Student: The target is a bacterial toxin-antitoxin system antidote component: MNNLFSYPFKIRLLSKEEGGGYLISFPDFNECISDGETPEEAIKNGFDALQETIDALYNKGFSIPEPFSGSKSKNKIASEISEN

The starting minibinder is: DPFEFKILSNGFGEDSEVVIEIIVPDVKSLEEAKELLEERRPAIEDFIRSVIAEIAKLAGKKYKAEIVSIEAAPDPDDPDEYAFIVHVRLIKLN

All structures and effects here are model predictions, untested by experiment.

What does the first step, S9M/E54R, do?

Tutor: Binder S9 only grazes target F5, S6 and F68, while helix residue E54 rests against target E40 and I43. Predicted affinity decreases, and no reliable pose emerges. Either change could be responsible, so the starting design remains the incumbent, the best so far.

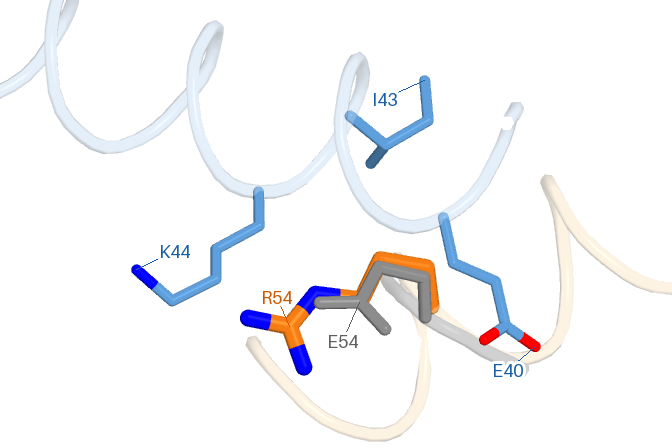
E54R beside target E40, I43 and K44, with the old side chain gray, the new one orange and target residues blue. The close-ups each come from a single predicted structure, whose polar contacts are dashed; the text follows the consensus of the predictions, so the two can differ.

Student: And E4S/I7V/E54R?

Tutor: Besides E54, this alters the binder's first strand, where E4 forms a salt bridge with target K10, and I7 meets target F9 through side-chain packing and a backbone hydrogen bond. Again predicted affinity decreases, with no trustworthy pose. The shared E54R is a suspect, though not isolated here.

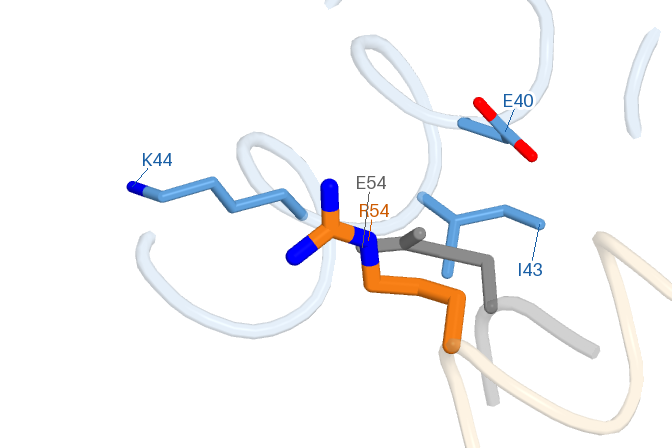
E54R with target E40, I43 and K44.

Student: What about I55L?

Tutor: I55, on the helix, touches target F5, F9 and I43. Predicted affinity is essentially unchanged. Leucine keeps those partners and adds target F47, suggesting that this hydrophobic patch accepts either similarly sized side chain. The incumbent stays.

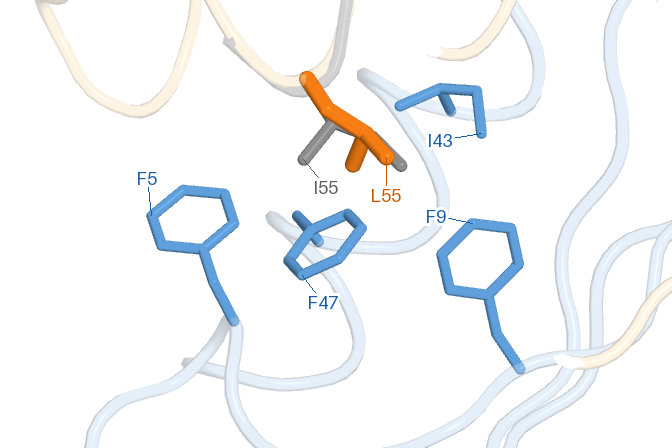
I55L among target F5, F9, I43 and F47.

Student: What happens with E54R alone?

Tutor: It replaces the glutamate lying against target E40 and I43. Predicted affinity decreases, and the binder has no dependable placement. This change alone could therefore account for both earlier losses. Arginine might seem a natural partner for E40, but perhaps it is too long, or is repelled by nearby target K44.

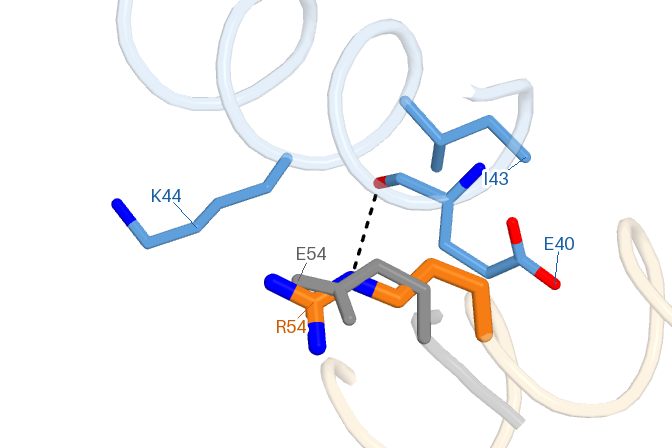
E54R near target E40, I43 and K44.

Student: How does K6E/S9M/K62P fare?

Tutor: Strand residue K6 lies against target K10, S9 makes only glancing contact, and loop residue K62 has no lasting partner. Predicted affinity increases, making this the incumbent. E6 still touches K10, M9 packs against target F9, and P62 stays out of contact, while binder E4 loses its bridge to K10. Removing a like-charge pairing and adding hydrophobic contact are both plausible reasons, but their shares are unknown.

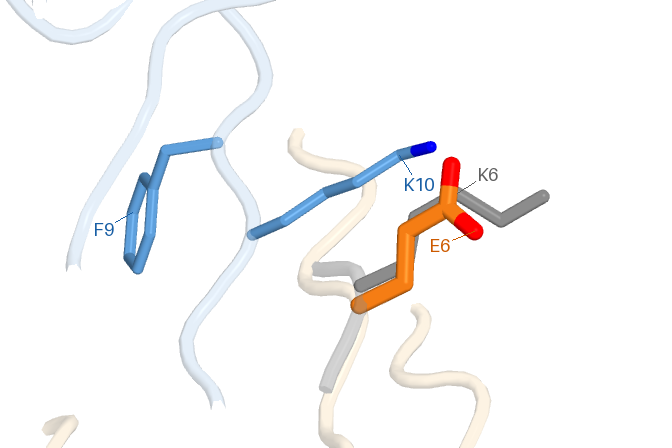
K6E beside target F9 and K10.

Student: What about F12M/A59F?

Tutor: Binder loop residue F12 makes a backbone hydrogen bond with target F5, which helix residue A59 also touches. The pair decreases predicted affinity. M12 has no steady partner, and F59 reaches target L4, F5 and F47 in a different pose. The large ring may displace the binder, or the ring removed from position 12 may be missed.

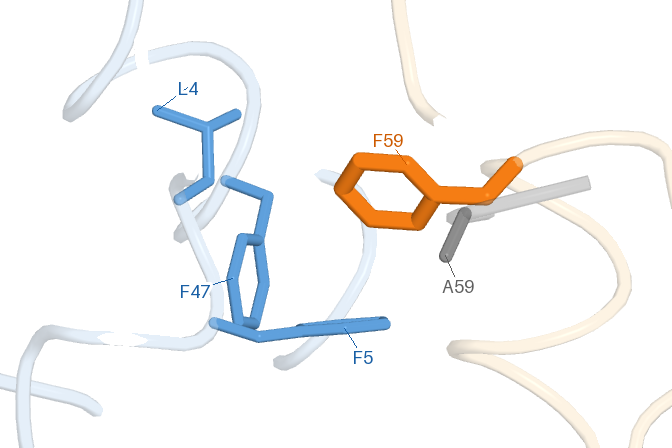
A59F with target L4, F5 and F47.

Student: And I7V/V51I?

Tutor: I7 pairs with target F9, and helix residue V51 touches target I43. Predicted affinity increases, and both changes are kept. V7 preserves the F9 contacts, while I51 reaches target I11 as well as I43. Binder L8 also gains target I77, and binder M9 gains target F5. Trimming one side chain and extending another probably improves the hydrophobic fit.

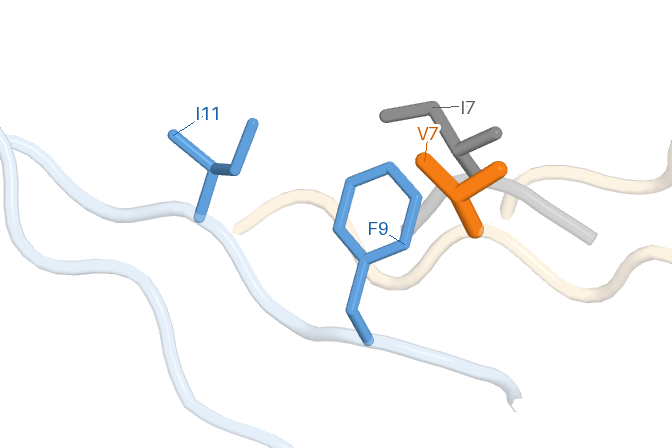
I7V next to target F9 and I11.

Student: What does F5W/E6D/D77E do?

Tutor: Binder F5 shares a backbone hydrogen bond with target I11. E6 touches target K10, both E6 and loop residue D77 form salt bridges with target K74, and D77 hydrogen-bonds to target S73. Here predicted affinity decreases. W5 keeps its bond and packs on I11, but the shorter D6 bridges only to K10, and E77 sits near the like-charged target E80. Binder E21 loses its K74 bridge too. Dismantling that charge network likely outweighs the new contacts.

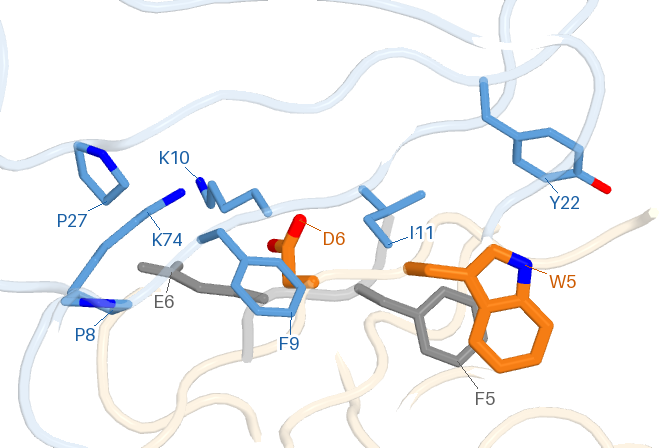
E6D and F5W with target P8, F9, K10, I11, Y22, P27 and K74.

Student: How about E4K/E6I?

Tutor: These strand glutamates face positive target residues: E4 touches R12, and E6 touches K10 and K74. The result is a decrease in predicted affinity. K4 hardly meets the target, I6 retains only K10, and binder D77 loses its K74 bridge. Although binder S50 gains a hydrogen bond to target E40, this basic surface seems to prefer acidic partners.

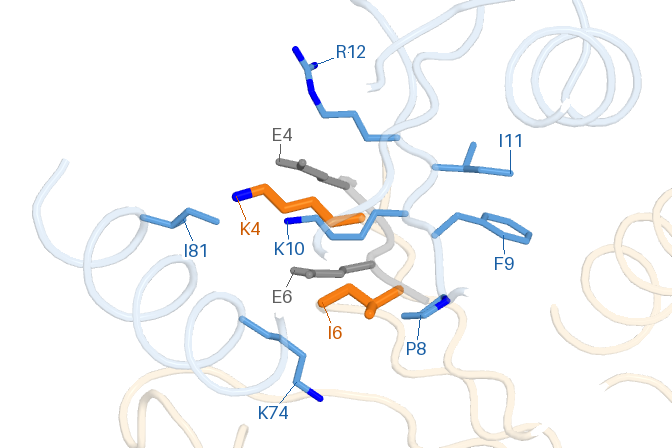
E6I and E4K with target P8, F9, K10, I11, R12, K74 and I81.

Student: And F12L/I55F?

Tutor: Binder F12 leans on target F5, and I55 on target F5 and F9. Predicted affinity decreases sharply. L12 loses contact, F55 trades target F9 for F47, and the pose shifts, breaking the strand's backbone bonds to target F9 and I11. Since leucine was tolerated at 55, the ring may be too bulky, though F12L could contribute.

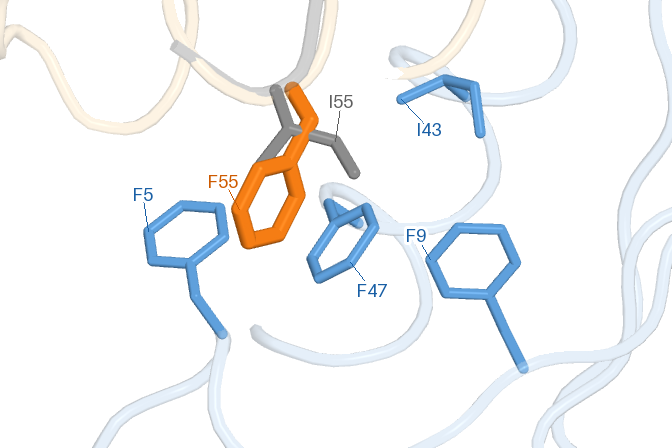
I55F among target F5, F9, I43 and F47.

Student: What comes of L8E/E17H/I51T?

Tutor: L8 contacts target F68 and I77, E17 on the second strand brushes target I81, and I51 contacts target I11 and I43. There is a large decrease in predicted affinity. E8 bridges to target K10, H17 has no stable contact, and T51 keeps only I43. The binder shifts, losing its backbone bond to I11 and the bridge from E6 to target K74. A new salt bridge apparently cannot make up for lost hydrophobic packing.

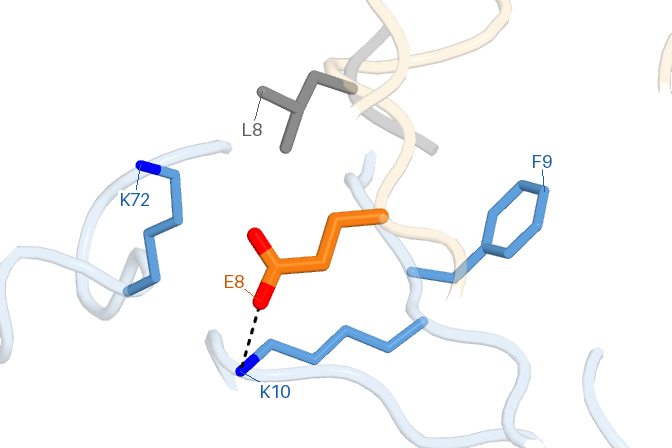
L8E with target F9, K10 and K72, the old binder laid onto the new pose.

Student: What about V7M/D77E?

Tutor: V7 holds target F9 through backbone and side chain, while D77 engages target S73 and K74. Predicted affinity decreases. In a shifted pose, M7 only skims the target strand, E77 has no consistent partner, and binder E6 loses K74. Both positions may need short side chains, although neither change is tested alone.

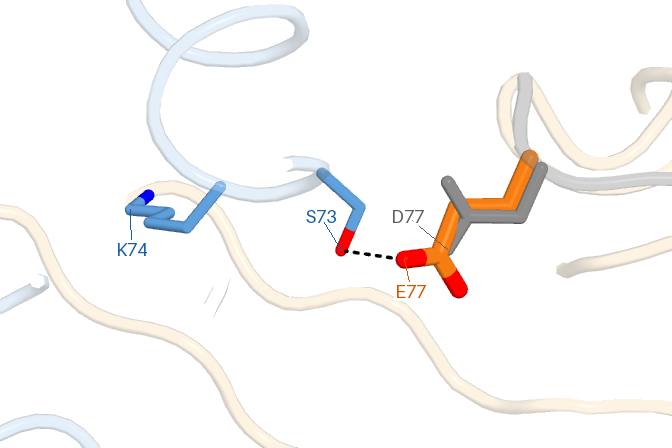
D77E near target S73 and K74.

Student: And F5Y?

Tutor: Binder F5 makes the backbone hydrogen bond to target I11. With tyrosine, predicted affinity increases, giving a new incumbent. The bond persists, and binder I51 actually loses its contact with I11. The gain belongs to this one change, but the contacts do not explain it.

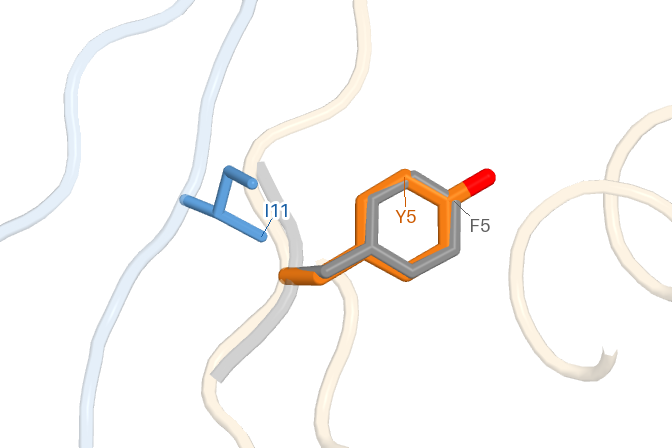
F5Y beside target I11.

Student: How does N10K/E21I turn out?

Tutor: Binder loop residue N10 lightly touches target F5 and S6, and E21, on the second strand, bridges to target K74. Predicted affinity increases, so both join the incumbent. Binder K10 packs against target F68, I81 and E83, hydrogen-bonds to the backbone of A78, and pairs backbones with N84. I21 lies against K74, and binder D77 gains a bond to that lysine's backbone. The long new lysine may secure the target's acidic tail, though I21 may share the credit.

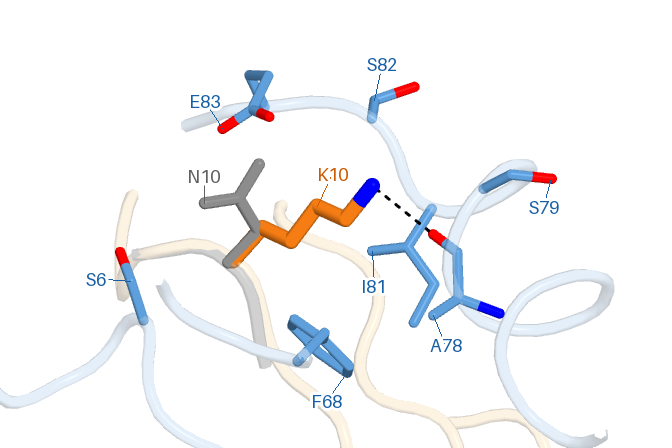
N10K with target S6, F68, A78, S79, I81, S82 and E83.

Student: What about F12W/L58Q?

Tutor: F12 touches target F5, while helix residue L58 nestles among target F5, I43, K44 and F47. These changes decrease predicted affinity. W12 still touches F5, but Q58 loses I43 and F47, and binder G11 loses its backbone bond to target F5. A polar amide probably suits this greasy site poorly, and tryptophan may disturb the loop.

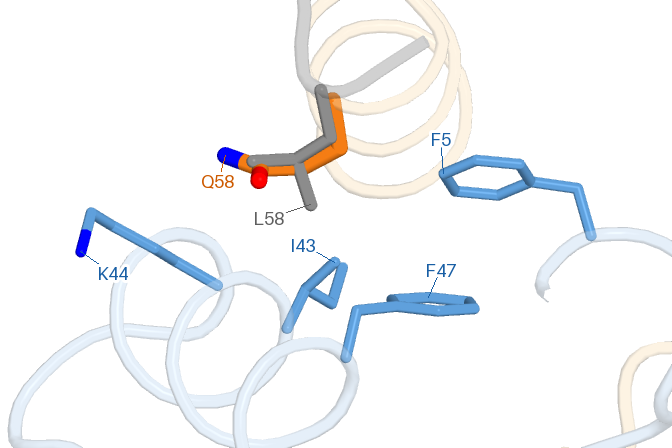
L58Q among target F5, I43, K44 and F47.

Student: And D1M/L58H/D77T?

Tutor: D1 scarcely reaches target L13, L58 fills that hydrophobic site, and D77 holds target S73 and K74. Predicted affinity decreases steeply, leaving no credible pose. Giving up both the leucine's packing and the aspartate's charge is a likely cause, but there are no contacts to confirm it.

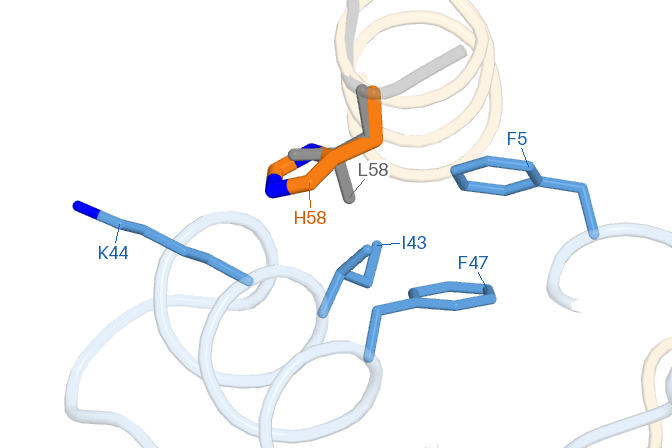
L58H with target F5, I43, K44 and F47.

Student: Which design is best overall?

Tutor: The incumbent carrying F5Y/K6E/I7V/S9M/N10K/E21I/V51I/K62P. Its interface is confidently modelled, and its predicted affinity is far above the start's. Its sequence is: DPFEYEVLMKGFGEDSEVVIIIIVPDVKSLEEAKELLEERRPAIEDFIRSIIAEIAKLAGKPYKAEIVSIEAAPDPDDPDEYAFIVHVRLIKLN

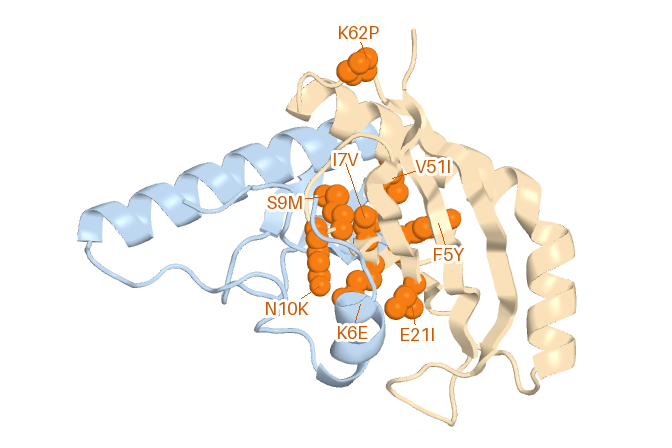
The final complex, with the target pale blue, the binder pale orange and side chains that differ from the start as orange spheres.

Student: So what does this target want from a binder?

Tutor: The predictions favor a strand whose backbone pairs with target F9 and I11, with tyrosine at binder position 5 and a compact valine at 7. They favor hydrophobic cover for target F5, F9, I11, I43 and F47, supplied by binder M9, F12, F47, I51, L58, A59 and isoleucine or leucine at 55, with L8 against target F68. Binder E4, E6 and D77 suit the basic target residues K10, R12 and K74, while lysine at binder position 10 reaches the target's tail.

The clearest thing to avoid is arginine in place of binder E54. With less certainty, because the changes came in groups, the predictions also disfavor aromatic rings at 55 and 59, polar residues at 8, 51 and 58, replacing F12, and altering the length or charge of E6 and D77.